# Editing an antibody Fv against a GFA family protein

The surface this antibody covered on its target, a GFA family protein from Pseudoroseicyclus tamaricis, centred on a loop running through tryptophan, glycine, proline and arginine. On one side lay a largely hydrophobic patch and a stretch of helix, and on the other a region bearing more arginines. Every structure and every verdict on binding here came from prediction, not measurement.

Target: MGEAPALEGRCICGGAGWWLAERPQDATTCNCTFCRRFGVMMAYAEDGPGGTITGETRLYLWGPRAIALHLCPTCGSYLGWTEVARGGPRRFAANLRLALDPDSVADIPVQPFEGLVSFEDLPKRGQCLADLWA

Starting Fv: VH: EVQLVESGGGLVQPGGSLRLSCAASGFTLSEYVIHWVRQAPGKGLEWVASIFLGMSYRSYADSVKGRFTISADTSKNTAYLQMNSLRAEDTAVYYCARFYEDEEYGESKGAFEYWGQGTLVTVSS VL: DIQMTQSPSSLSASVGDRVTITCRASQSVEYGEVAWYQQKPGKAPKLLIYSDDKLQSGVPSRFSGSRSGTDFTLTISSLQPEDFATYYCQQEGDDVTYTFGQGTKVELK

Here is the predicted structure of the unmutated complex.
């Protein structure tokens, strides 16, 4: 990477993290089984140029096996996922709840997503991440 | 007992639409990846689409992207394949199938363990 | 996407013969696994082998699978009368698609 990252994240114990080259324009929340159970707020980027997951993580391939979920083996924090794909650009997702400086992501708008039935964006509710911290 | 029962096949003209159903029993549909696989008469198997509600996942074969939509209704434990802009080459028996899952940890094994008996779609003028 | 090239497209064999069917993937797939299916006329496919070489419950031990790089093999050690059918390989992938080989029809000589 040629520049300092715009955002960094770190798990509770510090053994794993992520970085993003650019500040995301919004954060996805989703009601699918995984996202609901983990309470995730996701930002997406191209794996490599846009950022990646760092440190040692335990991988979990669930469902269609199209993505690998990254969990810290020490503290259990959910870092995000990397796409398991052949050829072309691969995406990764960062869990913004792990942002090293929570104020740096606090005003990012929330984009709700309906992940069980319609698989579509829901209308924005005018919320940002800080509205969901507490 | 795990069962998948397809329905909704029939004769339709080119450019028409048809909706297939896959009624699941013996398991909770939203916990497994559900697939549609088709087989043209006298031909091999072709994967068409997949859905996994557990991770908001849908995927389509290139041959059907933009024309077919896979969906599910958890209250009816049923998956659907909406087929629009049908063409003669869409004529096939359509199977729904379920992925194999590891009983101990729920990891997928990438294989179609259970299949329905299929429903025939004929696209002909 | 990957392509699965299956060979032969058909073969004739006698009861008791050793039968070998191969699939070649066009490229290596991260975490990719191959499955094998048997299909008889008018019936849905039946899973035989998953994860390259694991035998599905209820499938006779004369069926086996193996991998060498991007080459995958299904072997029937001693063909039985009920084994005359069409066989398909399938690569599950780390992409958004799943690909079947074109099939191998095993016929009685």
């Amino acid at each position: 990477m040629g520049e300092a990252p715009a955002l960094e994240g770190r798990c509770i114990c510090g053994g794993a993290g992520w970085w993003l080259a650019e500040r995301p324009q919004d954060a996805t929340t989703c009601n699918c089984t995984f996202c609901r159970r983990f309470g995730v707020m996701m930002a997406y980027a191209e794996d490599g140029p846009g950022g990646t997951i760092t440190g040692e993580t335990r991988l979990y391939l669930w469902g269609p096996r199209a993505i690998a979920l990254h969990l810290c083996p020490t503290c259990g924090s959910y870092l995000g996922w990397t796409e398991v794909a052949r050829g072309g650009p691969r995406r990764f997702a960062a869990n913004l709840r792990l942002a090293l400086d929570p104020d740096s992501v606090a005003d990012i708008p929330v984009q709700p997503f309906e992940g069980l039935v319609s698989f579509e964006d829901l209308p924005k509710r005018g919320q940002c991440l800080a509205d969901l911290w507490a | 007992e795990v069962q998948l029962v397809e329905s909704g096949g029939g004769l339709v003209q080119p450019g028409g639409s048809l909706r297939l159903s896959c009624a699941a029993s013996g398991f909770t549909l939203s916990e497994y990846v559900i697939h549609w696989v088709r087989q043209a008469p006298g031909k091999g198997l072709e994967w068409v689409a997949s859905i996994f509600l557990g991770m908001s996942y849908r995927s389509y074969a290139d041959s059907v992207k933009g024309r077919f939509t896979i969906s599910a209704d958890t209250s009816k434990n049923t998956a659907y394949l909406q087929m629009n802009s049908l063409r003669a080459e869409d004529t096939a028996v359509y199977y729904c199938a379920r992925f194999y899952e590891d009983e101990e940890y729920g990891e997928s094994k990438g294989a179609f363990e259970y299949w329905g008996q299929g429903t025939l779609v004929t696209v002909s003028s | 996407d990957i392509q699965m090239t299956q060979s032969p497209s058909s073969l004739s064999a006698s009861v008791g013969d050793r039968v070998t069917i191969t699939c070649r993937a066009s490229q290596s797939v991260e975490y990719g696994e191959v499955a094998w299916y048997q299909q008889k006329p008018g019936k849905a496919p039946k899973l035989l082998i998953y994860s390259d070489d694991k035998l599905q419950s209820g499938v006779p031990s004369r069926f086996s699978g193996s991998r060498s790089g991007t080459d995958f093999t299904l072997t029937i050690s001693s063909l039985q009368p009920e084994d005359f059918a069409t066989y398909y390989c399938q690569q599950e992938g780390d992409d958004v698609t799943y690909t079947f080989g074109q099939g191998t029809k095993v016929e009685l000589k």

Numbering is sequential along each chain and follows no antibody scheme. HC and LC mark the binder's heavy and light chains, and residues without a prefix belong to the target.

At the start, CDR-H2 spanned the central Trp62–Arg65 loop, the helix at Thr33 and the patch around Phe119. CDR-H3 lay along Tyr60 and the central loop, while light-chain glutamates paired with Arg65 and Arg90. Each variant was made from the incumbent, the best design so far.

## 1. HC F52W, S56G, Y57R and LC E92R

Together, these edits decreased the predicted affinity and were dropped. HC Phe52 and HC Tyr57 had rested against the central loop, HC Ser56 had hydrogen-bonded to the Gly115 backbone, and LC Glu92 had formed a salt bridge with Arg65. Placing another arginine opposite Arg65 was plausibly unfavorable, but the variant could not be positioned reliably, and no single edit could be blamed.

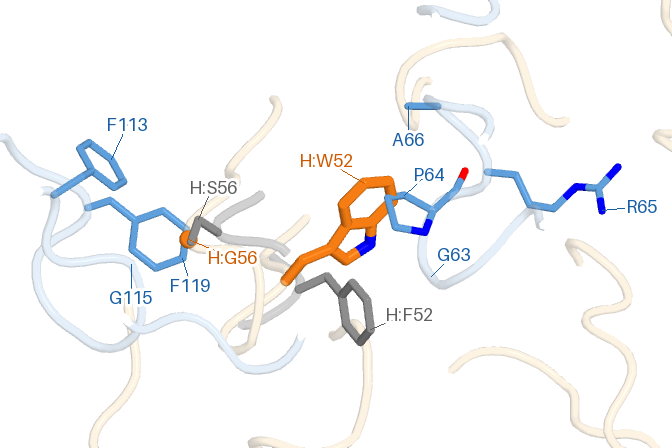
HC F52W and S56G are overlaid on the incumbent's pose near Pro64, Gly115 and Phe119, with old side chains gray, new ones orange and target residues blue. In every panel, a dashed line is a polar contact in that particular model; a bond that most other predictions lack is treated as absent in the text.

## 2. HC F52N, M55V, R58M and LC D94I

In the modelled complex, this variant bound less favorably than the incumbent. HC Phe52 had covered Trp62, Gly63 and Pro64, and HC Met55 had reached Trp62, Ile67 and Leu69. HC Arg58 had leaned on Phe119, while LC Asp94 only grazed the target. The new contacts were uncertain, though shortening two hydrophobic side chains probably left the Trp62 region less well covered.

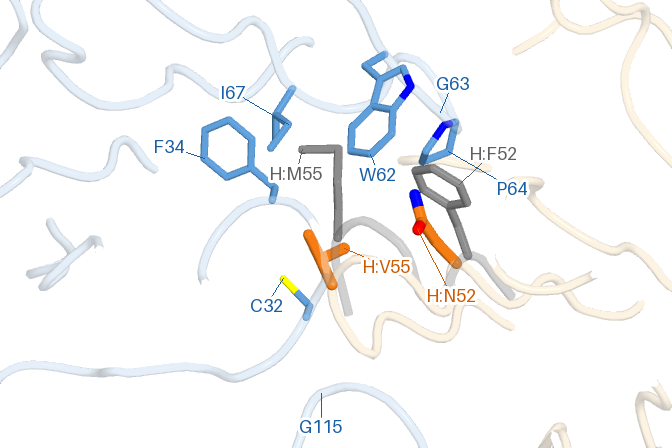
HC M55V and F52N are overlaid on the incumbent's pose beside Trp62, Pro64 and Ile67.

## 3. HC L53R

Against the target, HC L53R was predicted to perform worse than the incumbent. The leucine had nestled against Leu116 and Phe119. No dependable placement emerged for the arginine variant, but this lone edit suggested that a long, charged side chain suited those nonpolar neighbors poorly.

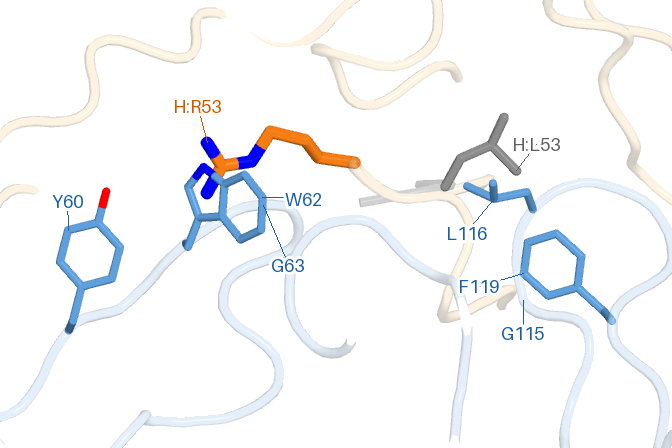
HC L53R is superimposed on the incumbent's pose with Trp62, Leu116 and Phe119.

## 4. HC G54M, S108A, G110N and LC G93R

Relative to the incumbent, these edits weakened the computed association. HC Gly54 had made backbone hydrogen bonds with Thr33 and Phe34, a close approach that a methionine might obstruct. HC Ser108 had bonded to Gly63 and Arg65, and the other two glycines had only brushed Arg65 and Arg86. Replacing three glycines could also have reshaped the loops, but the model was too uncertain to tell.

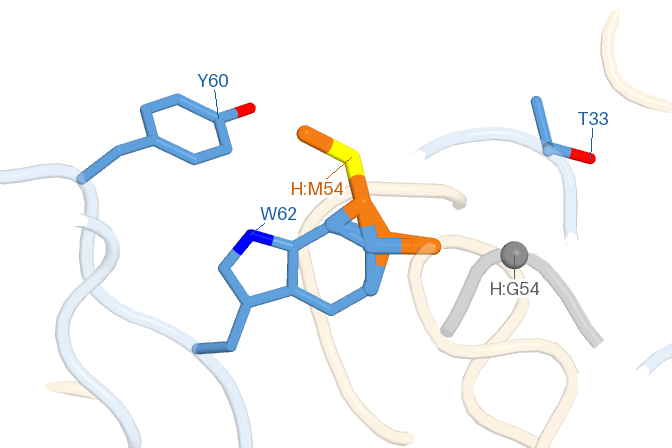
HC G54M is shown with Thr33, Tyr60 and Trp62.

## 5. HC V33T, F99N, G106F and LC E92L

With these edits, engagement with the target was expected to be impaired. HC Val33 and HC Phe99 had both pressed on Pro64, whose nonpolar ring would presumably gain less from polar partners. LC E92L removed a charge facing Arg65, and HC G106F added bulk near Tyr60 and Trp62. Without a trustworthy pose, these remained possibilities.

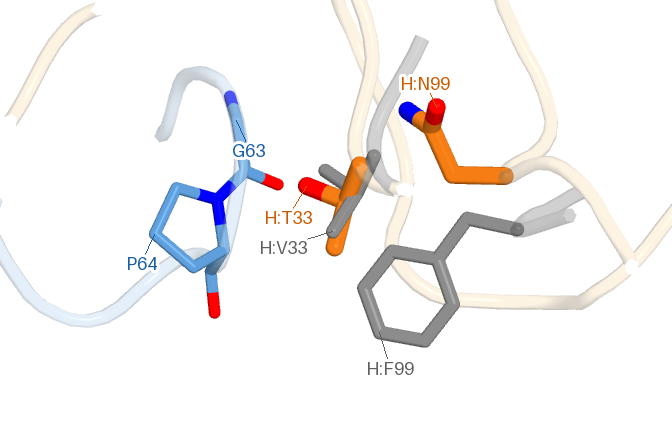
HC V33T and F99N are shown beside Gly63 and Pro64.

## 6. HC L53E and LC V29I, G93D, D95W

This combination lowered the binder's predicted affinity and left its placement unresolved. Glutamate at HC position 53, like arginine before it, put a charge where leucine had met Leu116 and Phe119, consistent with a preference for a nonpolar residue. However, all three light-chain positions had bordered Arg86, and those edits could have contributed too.

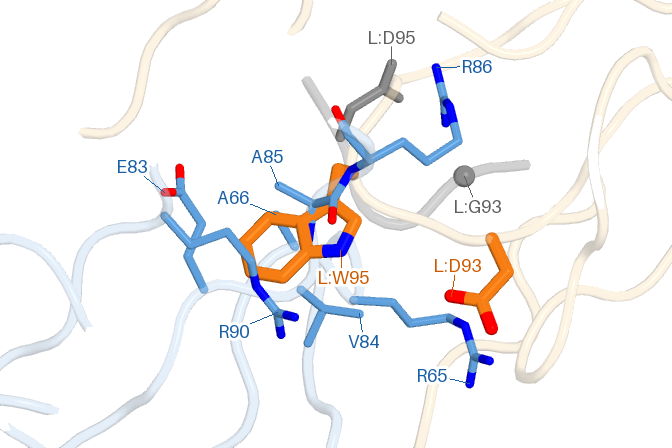
LC D95W and G93D are overlaid on the incumbent's pose near Arg65, Ala85 and Arg86.

## 7. HC Y57K

Modelled with the target, HC Y57K bound less favorably than the incumbent. The tyrosine had lain against Pro64 and Ala66, small nonpolar residues that an aromatic face covers well. The lysine's contacts could not be established, but a flexible, charged chain was probably a poor substitute for that ring.

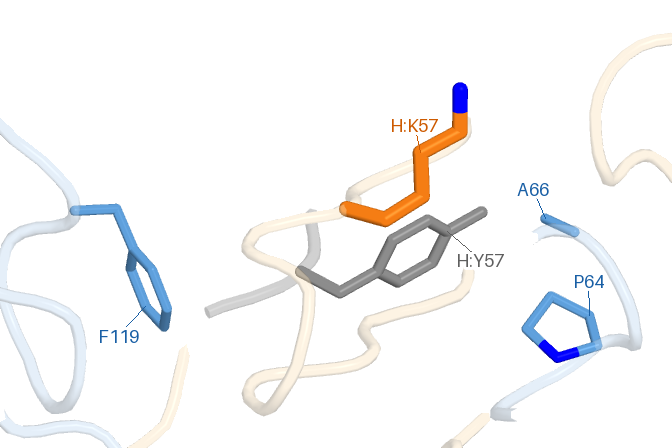
HC Y57K is shown with Pro64, Ala66 and Phe119.

## 8. HC I51P, G106H and LC D95I, Y98G

This variant performed worse than the incumbent in the prediction. HC Ile51 had contacted Phe119, and LC Tyr98 had hydrogen-bonded to the Pro64 backbone, while the other two positions made only glancing contact. Proline might have distorted the base of CDR-H2, and glycine might have left a gap in CDR-L3, but there was no reliable complex to check.

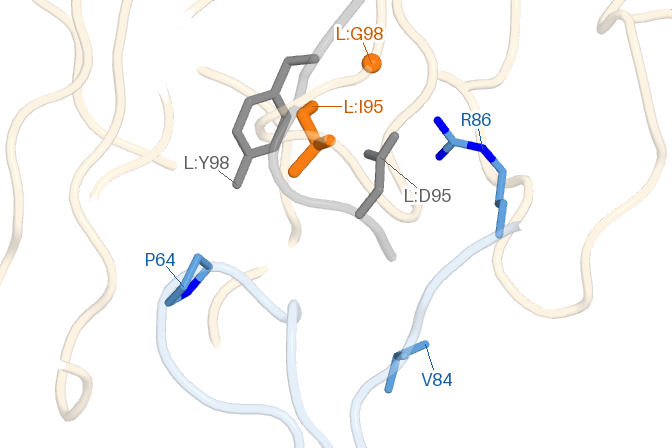
LC D95I and Y98G are superimposed on the incumbent's pose with Pro64, Val84 and Arg86.

## 9. HC I51L, G110A and LC E92Y, G93D

These edits weakened the predicted association, so the starting design remained the incumbent. LC E92Y removed an acid paired with Arg65, and HC I51L changed the branching of a side chain against Phe119. The two glycines had merely skimmed Arg65 and Arg86. The variant's geometry was uncertain, and the old contacts did not single out a cause.

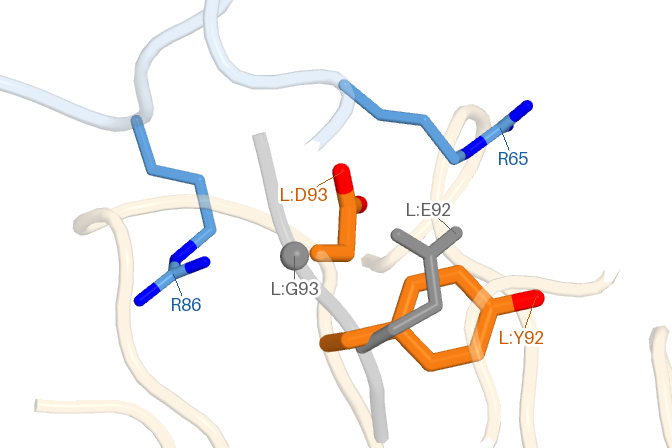
LC E92Y and G93D are overlaid on the incumbent's pose beside Arg65 and Arg86.

## 10. HC S56A

With HC S56A, engagement was predicted to be enhanced, and this variant became the incumbent. Serine had sat among Phe113, Gly115 and Phe119, donating a hydrogen bond to the Gly115 backbone. Alanine bonded to Gly115 through its own backbone and lay against Val117 and Phe119. A methyl group apparently suited this mostly nonpolar site better than a hydroxyl-bearing side chain. Elsewhere, LC Val96 gained contact with Pro64, while LC Tyr98 lost its hydrogen bond to that residue.

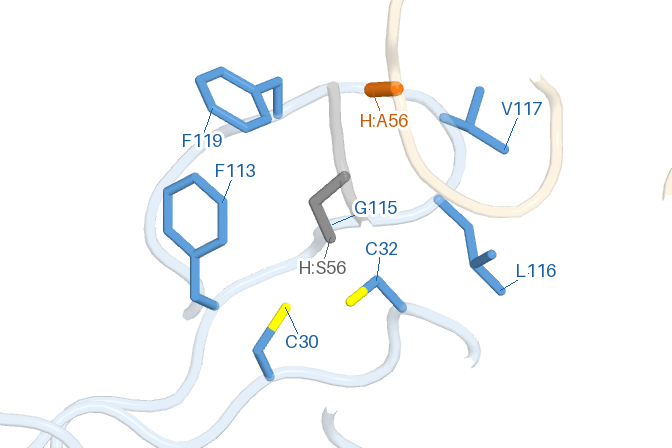
HC S56A is shown among Phe113, Gly115, Val117 and Phe119.

## 11. HC S108Q, K109Y, G110A and LC V96G

Added to HC S56A, these edits increased the predicted affinity, and all were carried forward. HC Gln108 kept the backbone hydrogen bond to Arg65 and settled against Trp62, giving up the serine's bonds to Leu61 and Gly63. HC position 109 still only grazed Arg65, HC Ala110 made no consistent contact, and LC Gly96 lost the valine's packing against Pro64 and Ala66.

Further off, HC Glu31 gained a salt bridge with Arg37, HC Met55 reached Phe34, and HC Tyr57 reached Ile67. HC Glu107 lost its bond to Leu61, and the salt bridges from LC Glu30 to Arg90 and LC Glu92 to Arg65 disappeared. The gain may have reflected a reseating of the heavy chain, with no one edit demonstrably responsible.

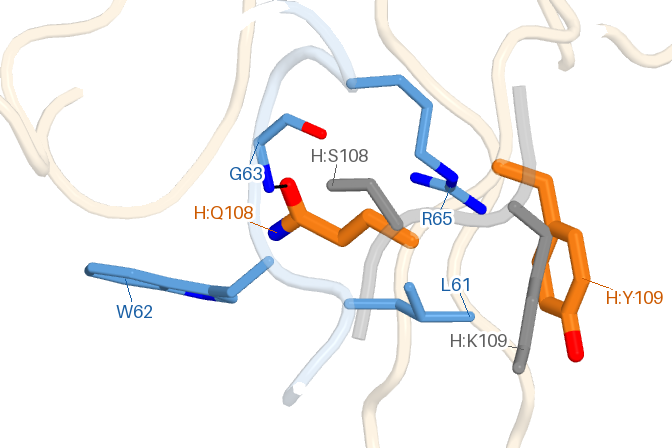
HC S108Q and K109Y are shown along Leu61, Trp62, Gly63 and Arg65.

## 12. HC S30T, Y57W, E101Y and Y109Q

This variant was computed to perform better than the incumbent and replaced it. HC Trp57 covered Pro64, Ala66 and Ile67 as tyrosine had, but with a broader ring. HC Thr30 kept a backbone bond to Thr33, HC Tyr101 had no steady partner, and HC Gln109 stayed at the fringe of Arg65.

HC Glu107 regained its bond to the Leu61 backbone, and HC Gln108 bonded to the Trp62 backbone through both main chain and side chain. Meanwhile, HC Val33 left Gly63, HC Met55 left Phe34, and LC Glu33 lost its salt bridge with Arg65. The larger ring and the added CDR-H3 bonds were both plausible contributors, though neither was tested alone.

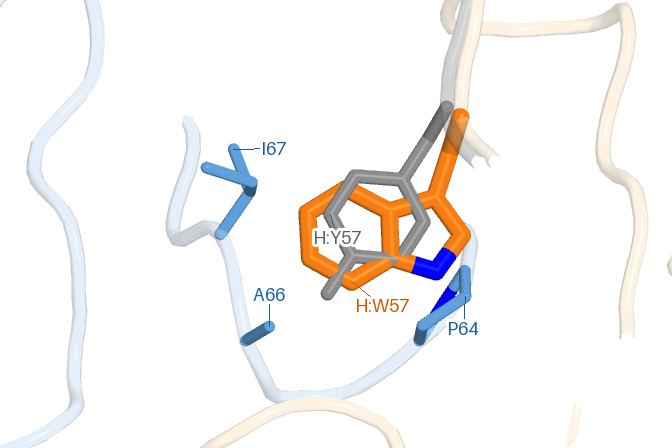
HC Y57W is shown against Pro64, Ala66 and Ile67.

## 13. HC F52Q, L53I, G54D and Y105W

Relative to the incumbent, these edits greatly weakened the predicted association and were discarded. HC Phe52 had covered the central loop, HC Leu53 had linked the Thr33 backbone with Leu116 and Phe119, and HC Gly54 had bonded to Thr33 and Phe34. HC Tyr105 had scarcely reached Tyr60. No credible pose emerged, but disturbing three consecutive, closely engaged CDR-H2 residues seemed the likeliest explanation.

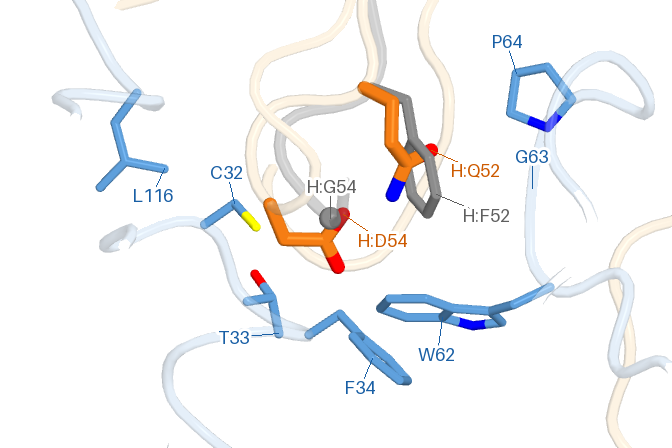
HC G54D and F52Q are overlaid on the incumbent's pose near Thr33, Phe34, Trp62 and Pro64.

## 14. HC G106L

With HC G106L, engagement was predicted to suffer, and the incumbent stood. Leucine kept the backbone hydrogen bond to Tyr60, and contacts appeared between HC Val33 and Gly63 and between LC Glu92 and Pro64. However, HC Glu107 and HC Gln108 lost their bonds to the Leu61 and Trp62 backbone. Glycine probably allowed a loop shape that aligned those neighbors with the target.

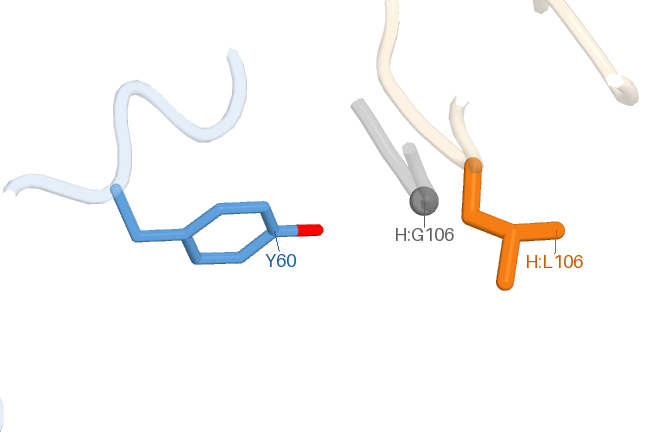
HC G106L is shown beside Tyr60.

## The best design and what the target wants

Variant 12 was the overall best, predicted to bind far better than the start, with a confidently modelled interface. It carried HC S30T, S56A, Y57W, E101Y, S108Q, K109Q and G110A, plus LC V96G.

Final Fv: VH: EVQLVESGGGLVQPGGSLRLSCAASGFTLTEYVIHWVRQAPGKGLEWVASIFLGMAWRSYADSVKGRFTISADTSKNTAYLQMNSLRAEDTAVYYCARFYYDEEYGEQQAAFEYWGQGTLVTVSS VL: DIQMTQSPSSLSASVGDRVTITCRASQSVEYGEVAWYQQKPGKAPKLLIYSDDKLQSGVPSRFSGSRSGTDFTLTISSLQPEDFATYYCQQEGDDGTYTFGQGTKVELK

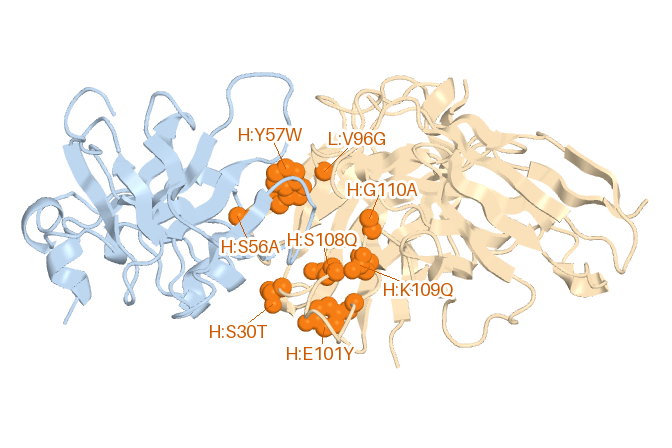
The whole final complex is shown with the target pale blue, the binder pale orange and the side chains that differ from the start as orange spheres.

The predictions favored a largely hydrophobic CDR-H2 as the core of the interface. That meant aromatic rings at HC 52 and 57 against Pro64, leucine at HC 53 against Leu116 and Phe119, methionine at HC 55 by Trp62, and a small nonpolar alanine at HC 56. Single edits supported the preferences at HC 53, 56 and 57, whereas the others rested on contacts and grouped edits.

Around that core, the favored design used glycine at HC 54 and 106 for close backbone contact, and polar side chains at HC 107 and 108 to bond with the Leu61–Trp62 backbone. Acids at HC 31 and LC 30 met Arg37 and Arg86. Every variant replacing LC Glu92 fared worse, though always alongside other edits, and its salt bridge appeared dispensable. Above all, the predictions argued against charge at HC 53, a basic residue at HC 57, bulk at HC 106 and wholesale replacement of HC 52–54.